User: The target is the pyridoxal phosphate homeostasis protein from Bacteroidota: MLVSEKNFREVIGQCNAYQATCIAVTKTRPIEVFQEFQALGHNIFGENRVAALLQRQEELGDDVHNTWHFIGHLQRKKVVKVVQKCHLIHSADSLKLLSHIDLKASSPQKVLLQFHIAQEESKYGMKVDAWEDIISSIQTMELKNLQIAGVMGMATYTDDRQQIEREFKALRKTFENLLPTMQSMGQPFDTVSMGMSNDYKIALDYGSTMVRIGSYLYHS

The starting design is a 63-residue minibinder: MEEELRRRLAAFVARARREGSLPPPMLDYFEESLANDEAFRRAKGFARIFMARYLRQRAEERR

The predicted pose of the binder on its target:
């Protein structure tokens, strides 16, 4: 079996203790892992690339009920291919992308606002300090189909536990800062997506409601 | 209204600690949030969402 049942059950147990959702990241994995996860009772998957998402949905067919999350960088030109193809887009990392998703959707589409919380340089993710300007801009948008369900972030790749803790606390604080306005706009703002294979236990301790687990779920 | 939520959160934390039903770090956070009005105002929205998720999951587990 390509999936580590032991590691999967450990992750699910941890997530259940915190009432959090586990997203099984399937990027680069062969199609057989989906049958293995189905046998384990798991149908929540994350994909990083639009082409891979669409191909897996086609290969698995209509008879299979899976919940799909898009967790990779989303270029504006590919938005039309992804809207309505997944339950949740985690990677809305600019106001322009957010507006474009709303424009291209023809029915409700859930998204998370991606914030940059790591020390590593990245061109992806909105700045935490800009949250007031971001929420003011969102309030002036006349959103038709977009449902803003929460925030997403990734911690620095490091062994420094205290640095990871500070970064996850920053994302939780960003969620708390945005929440009153999002609620007044009627948005279903209830999700904090943070934590991956190497830091998900810390993320759960600091308020994650959704973890994205890749390599740890598979045998070497 | 806000005082009711504060009382509900305090009772939730105390019950969860007695039962061992939640890991301590989130309980510690909520307890710290009860320390003063500013801390509670900041955390109350997240705390309400967390409690609602917890109660919903437990209801589902009972069938």
């Amino acid at each position: 079996m390509l999936v580590s049942e032991k590691n999967f059950r450990e992750v699910i147990g941890q997530c259940n203790a915190y009432q959090a959702t586990c997203i099984a990241v399937t990027k680069t994995r062969p199609i057989e892992v989906f049958q293995e996860f189905q046998a384990l009772g798991h149908n929540i998957f994350g994909e990083n690339r639009v082409a891979a998402l669409l191909q897996r949905q086609e290969e698995l067919g209509d008879d299979v009920h899976n919940t799909w999350h898009f967790i990779g960088h989303l270029q504006r030109k590919k938005v039309v291919k992804v809207v309505q193809k997944c339950h949740l887009i985690h990677s809305a990392d600019s106001l322009k992308l957010l507006s474009h998703i709303d424009l291209k959707a023809s029915s409700p589409q859930k998204v998370l606002l991606q914030f940059h919380i790591a020390q590593e340089e990245s061109k992806y993710g909105m700045k935490v300090d800009a949250w007031e300007d971001i929420i003011s801009s969102i309030q002036t948008m006349e959103l038709k189909n977009l449902q803003i369900a929460g925030v997403m972030g990734m911690a620095t790749y490091t062994d420094d536990r205290q640095q990871i803790e500070r970064e996850f606390k920053a994302l939780r604080k960003t969620f708390e800062n945005l929440l009153p306005t999002m609620q007044s706009m009627g948005q279903p703002f209830d999700t904090v997506s943070m934590g991956m294979s190497n830091d998900y236990k810390i993320a759960l301790d600091y308020g994650s409601t959704m973890v994205r687990i890749g390599s740890y779920l598979y045998h070497s | 209204m806000e005082e009711e939520l504060r009382r509900r959160l305090a009772a939730f934390v105390a019950r969860a600690r007695r039962e061992g039903s939640l890991p301590p770090p989130m309980l510690d956070y909520f307890e710290e949030s009860l320390a003063n009005d500013e801390a509670f105002r900041r955390a109350k929205g997240f705390a309400r969402i967390f409690m609602a998720r917890y109660l919903r999951q437990r209801a589902e587990e009972r069938r």

Where does it sit?

Advisor: It covers a site spanning the target's N16 to T21, the helix running through R172 to Q183, F189 to V192, and D205 to T209. The binder meets it with helices 2 and 3 and the loop before helix 2. All structures and binding effects here are computed predictions, not measurements.

User: Each round makes substitutions in the best design so far. What does P23A do, in the binder's loop?

Advisor: It ranks lower, so P23 stays. Alanine still rests against the target's Y18 as proline does, but the binder's Q57 loses its hydrogen bond to the backbone of target N16. Proline restricts backbone motion and may help hold this loop in shape.

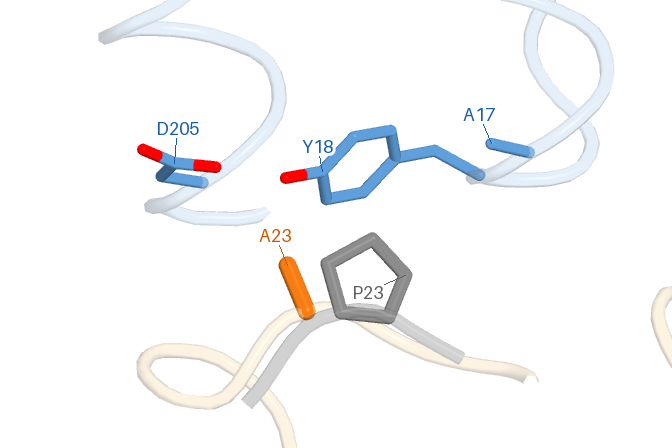
P23A near target A17, Y18 and D205, with the old side chain gray, the new one orange and target residues blue. Each close-up shows one of several predicted models, with close polar atoms joined by dashes; some don't hold up in repeat predictions, and the text doesn't count them.

User: What about A43N, in helix 3?

Advisor: Predicted binding is far worse, and alanine is kept. Either residue only grazes the target's E176, while the binder's Q57 again loses its hydrogen bond. These contacts hardly explain so large a drop, though asparagine's weaker preference for helices could contribute.

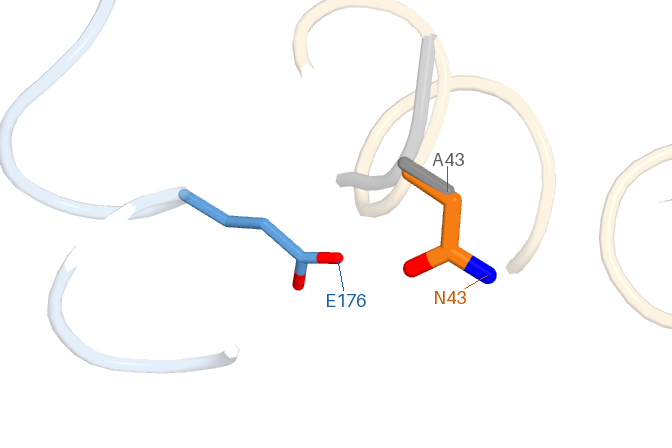
A43N beside target E176.

User: And P25V, in helix 2?

Advisor: The ranking is about the same, so P25 remains. Proline lies against the target's D205, and valine touches both D205 and Y206. Another compact nonpolar side chain seems acceptable here, with no evident benefit from the added contact.

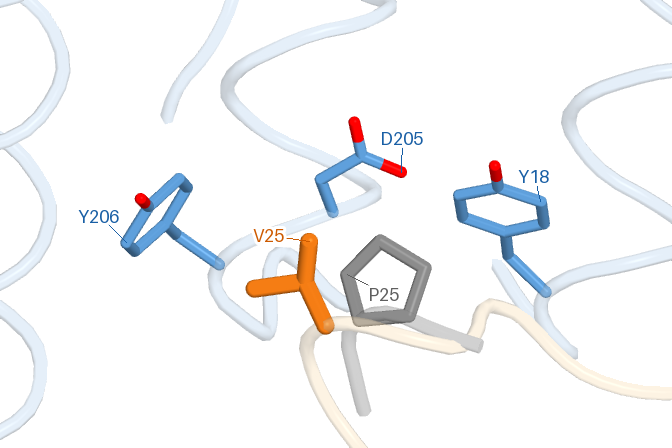
P25V with target Y18, D205 and Y206.

User: How does Y29E fare, further along that helix?

Advisor: It ranks far lower and is dropped. Tyrosine leans on the target's R172 and donates a hydrogen bond to E176. Glutamate instead forms salt bridges with target K169, R172 and K173, and the binder's M26 loses contact with target D205. Exposed charge pairs compete with water and apparently cannot replace the ring and its hydroxyl.

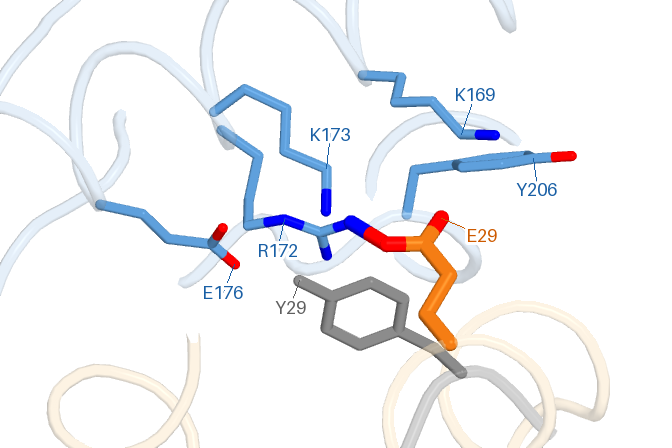
Y29E among target K169, R172, K173 and E176.

User: What happens with P25N/I49K?

Advisor: The pair is predicted to bind far worse, with no reliable placement on the target, and is not kept. The binder's P25 normally meets target D205, while I49, in helix 3, nestles against target F175, L179 and D190. A charged lysine may suit that partly hydrophobic patch poorly, but the two substitutions cannot be separated.

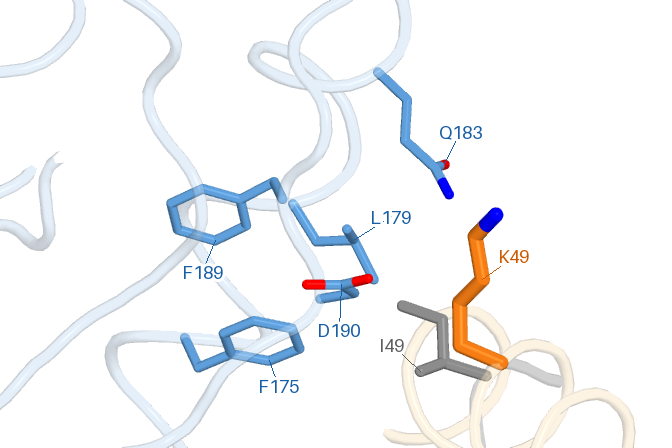
I49K, laid onto the earlier design's pose, near target F175, L179 and D190.

User: And F46N/Y54F, both in helix 3?

Advisor: This ranks far lower, and its position on the target is uncertain, so both original residues stay. The binder's F46 fits among target R172, F175, E176 and G207, and Y54 rests on target Q19. Replacing a large ring with small, polar asparagine seems more disruptive than removing a hydroxyl, although neither is tested alone.

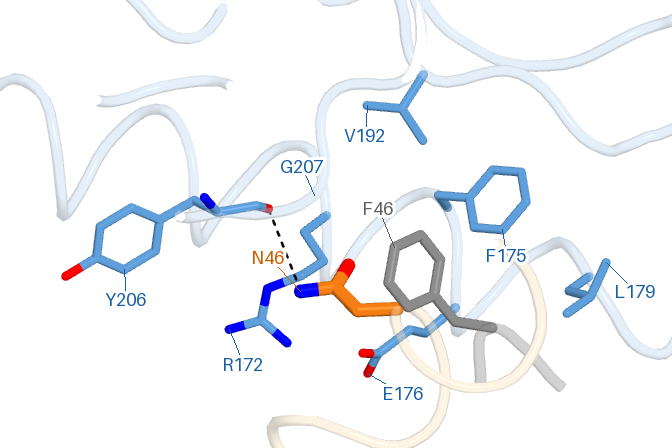
F46N with target R172, F175, E176 and G207.

User: What does P23Y/R53S do?

Advisor: Binding is predicted to be far worse, and the pair is discarded. No dependable arrangement of the complex emerges. Originally the binder's P23 touches target Y18, and R53, in helix 3, hydrogen bonds to the backbone of target Q19. Serine may be too short to reach, tyrosine may disturb the loop, or both.

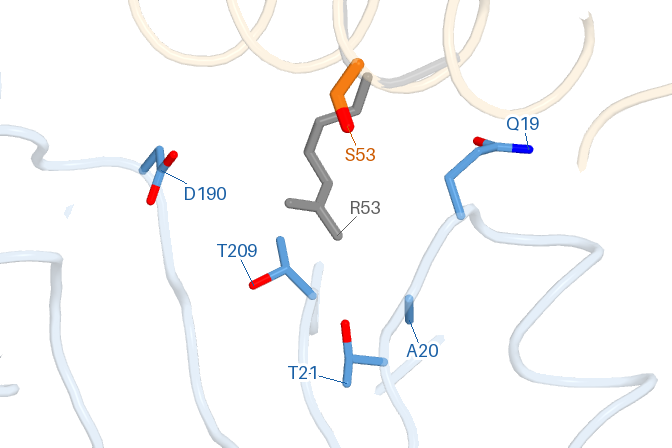
R53S, laid onto the earlier design's pose, near target Q19, D190 and T209.

User: How about P23A/M26Y?

Advisor: It ranks far lower, again without a trustworthy placement, and the starting design is still the best so far. The binder's M26, in helix 2, ordinarily lies along target D205, Y206 and G207. P23A alone carries a smaller penalty, which suggests that a bulky, rigid tyrosine at 26 adds to the damage, at least in this combination.

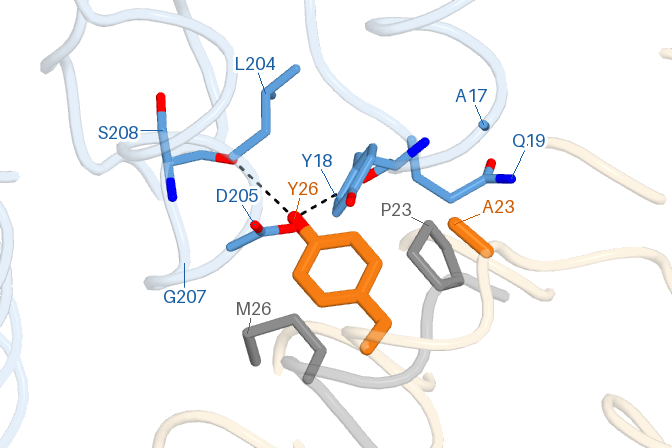
M26Y and P23A near target Y18, D205 and G207.

User: What comes of V13A/A47L, in helices 1 and 3?

Advisor: This ranks higher and becomes the best design so far. Neither position touches the target consistently, before or after. Elsewhere, the binder's R42 gains a salt bridge with target E176, while M26 loses contact with target D205. The substitutions might adjust how the binder's helices fit together, but neither can be credited individually.

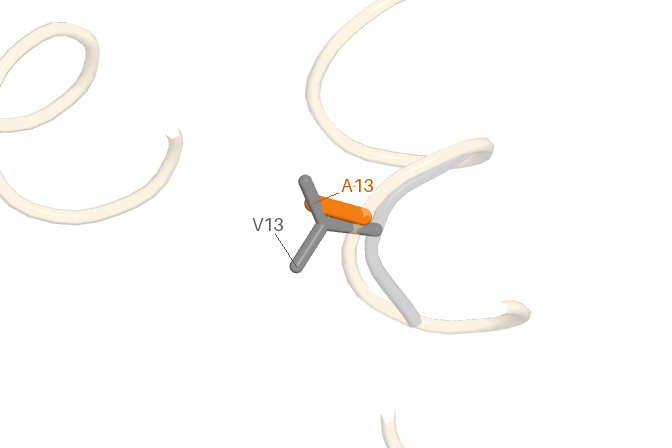
V13A, with no target residue close enough to be drawn.

User: On that background, what does F46Y do?

Advisor: Predicted binding is essentially unchanged, so F46 stays. Tyrosine keeps phenylalanine's contacts with target R172, F175, E176 and G207 and adds a hydrogen bond to the G207 backbone. The ring seems to do the work, and the new bond may only repay the cost of taking the hydroxyl out of water.

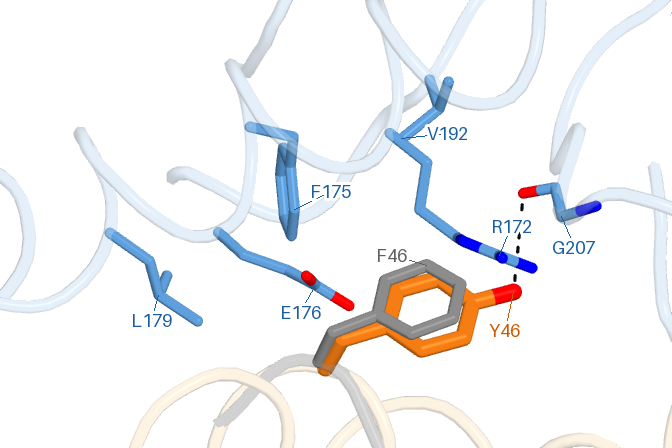
F46Y among target R172, F175, E176 and G207.

User: And A52Q, in helix 3?

Advisor: It is predicted to bind better and is carried forward with V13A/A47L. Neither alanine nor glutamine makes lasting contact with the target, so the contacts do not explain the gain. An effect within the binder is possible.

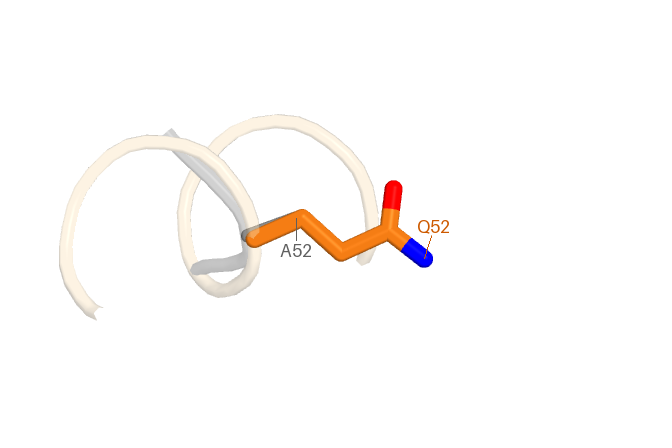
A52Q, with no target residue near enough to show.

User: What about Y29E/R53Q?

Advisor: The pair ranks far lower and is set aside. The binder's E29 forms a salt bridge with target R172 and touches Y206, but lacks tyrosine's hydrogen bond to E176. Arginine at 53 bonds to the backbone of target Q19 and lies against Q19 and T209, whereas glutamine only brushes Q19 and D190.

The binder's F50 gains contact with target Q19, but F46 loses target E176, and I49 loses target F175 and D190. Since Y29E alone is already very costly, the share due to R53Q is unclear.

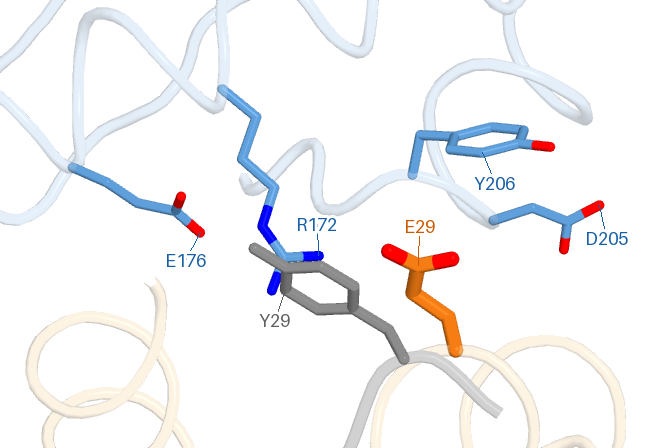
Y29E with target R172, E176 and Y206.

User: How does F50R fare, in helix 3?

Advisor: It ranks higher and joins the best design so far. Phenylalanine only skims the target's Y18 and Q19. Arginine hydrogen bonds to the backbones of target Y18 and G207 and rests against T209, while the binder's R53 gains a bond to the T209 backbone. A long side chain tipped with hydrogen bond donors probably suits these loops because it can reach their carbonyl oxygens, which a phenyl ring cannot satisfy.

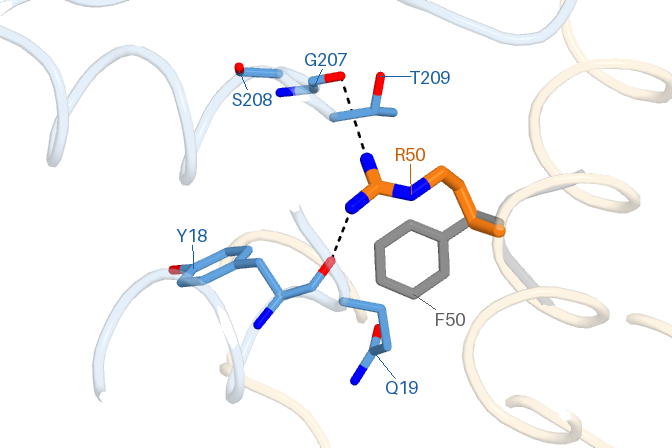
F50R with target Y18, Q19, G207 and T209.

User: And P25N/R53Q?

Advisor: Predicted binding is far worse, so neither is kept. The binder's N25 retains proline's contact with target D205 and adds a hydrogen bond to Y206. Q53 bonds to the backbone of target D190, giving up arginine's bonds to Q19 and T209.

The binder's R50 trades its bond to target G207 for one to Q19, while P23 loses target A17 and M26 loses target Y18. Shortening residue 53 may unsettle this network, but P25N could also be responsible.

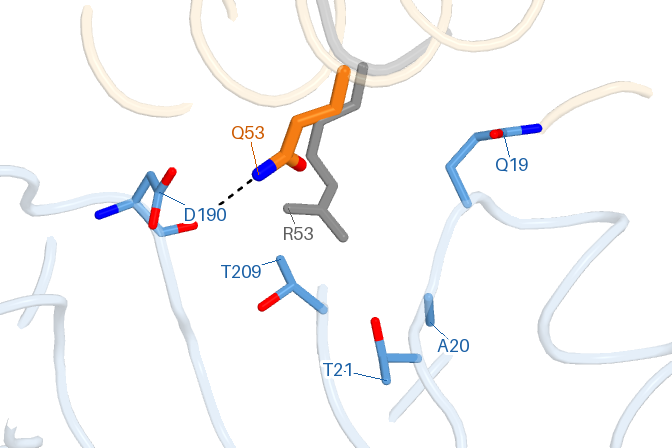
R53Q near target Q19, D190 and T209.

User: What does M26V/R42A do?

Advisor: It ranks about level, and the best design so far stands. Valine at 26 touches target Y18, as methionine now does. Alanine at 42, in helix 3, gives up the salt bridge with target E176 and only grazes K173 and E176. The binder's R50 also loses its hold on target G207 and T209. The salt bridge therefore looks dispensable, unless valine is compensating.

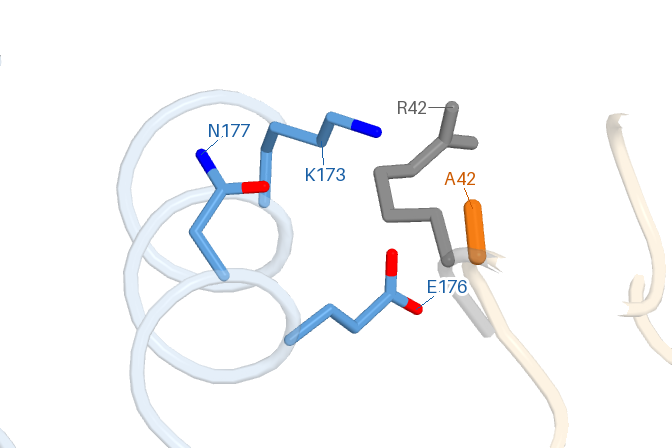
R42A near target K173, E176 and N177.

User: What about L22Q/G45D, in the loop and helix 3?

Advisor: This ranks far lower, cannot be placed on the target with confidence, and is dropped. The binder's L22 has only slight contact with target A17 and Q19, and G45 with target L179. Glutamine might weaken the binder's own packing, or aspartate might crowd a charge against L179, but the light original contacts do not settle the cause.

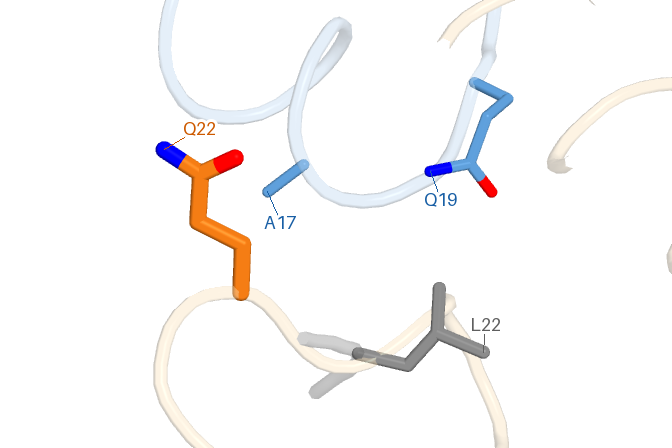
L22Q, laid onto the earlier design's pose, near target A17 and Q19.

User: And M26A?

Advisor: Predicted binding hardly moves, so M26 remains. Alanine still touches target Y18, suggesting that methionine's length is unnecessary. The binder's F46 gains target V192 and T209 while losing E176. Its R50 loses the backbone bonds to target Y18 and G207 and approaches the similarly charged R172. With so little effect on the ranking, those particular bonds may not fully account for R50's advantage.

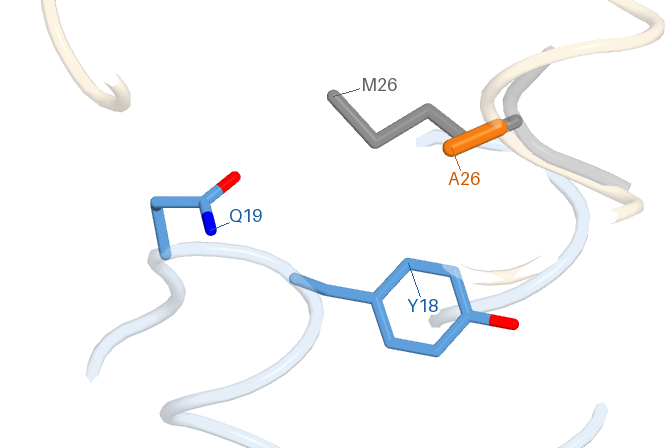
M26A beside target Y18 and Q19.

User: How does R48M do, in helix 3?

Advisor: It ranks much the same and is not adopted. Arginine only brushes the target's Q183, and methionine has no persistent target contact. The binder's F46 picks up target V192, and R50 adds a bond to the backbone of target S208. Position 48 appears peripheral.

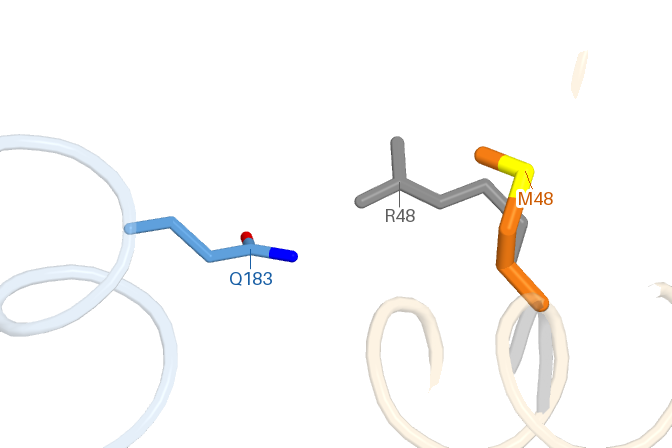
R48M near target Q183.

User: Which design is best overall?

Advisor: The one carrying V13A/A47L/F50R/A52Q, which ranks far higher than the start and has a confidently predicted interface: MEEELRRRLAAFAARARREGSLPPPMLDYFEESLANDEAFRRAKGFLRIRMQRYLRQRAEERR

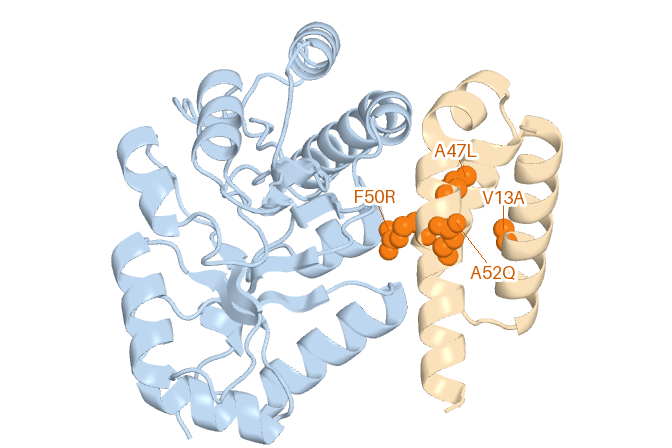
The whole final complex, with the target pale blue, the binder pale orange and side chains that differ from the start as orange spheres.

User: What does this target want from a binder?

Advisor: The predictions favor an aromatic ring at binder position 46, phenylalanine or tyrosine, and nonpolar isoleucine at 49, together covering the patch around target F175 and L179. They favor tyrosine at 29, against target R172 and bonded to E176. Arginines at 50 and 53 suit the backbone of target Y18, Q19, G207 and T209, with binder Y54 and Q57 covering target Q19 nearby. The evidence for 49 and 53 comes from contacts and paired substitutions only.

At the binder's edge, proline is favored at 23, while valine is tolerated at 25, smaller nonpolar residues at 26, and apparently the loss of arginine at 42 or 48. Away from the target, the predictions favor Q52 and the A13/L47 pair.

They argue against glutamate at 29, asparagine at 43 and alanine at 23. Less certainly, because these come in pairs, they discourage polar or charged replacements at 22, 25, 45 and 49, asparagine at 46, tyrosine at 23 or 26, and a shorter side chain at 53. An added hydrogen bond or salt bridge is not enough by itself to improve predicted binding, especially when it costs an existing close fit.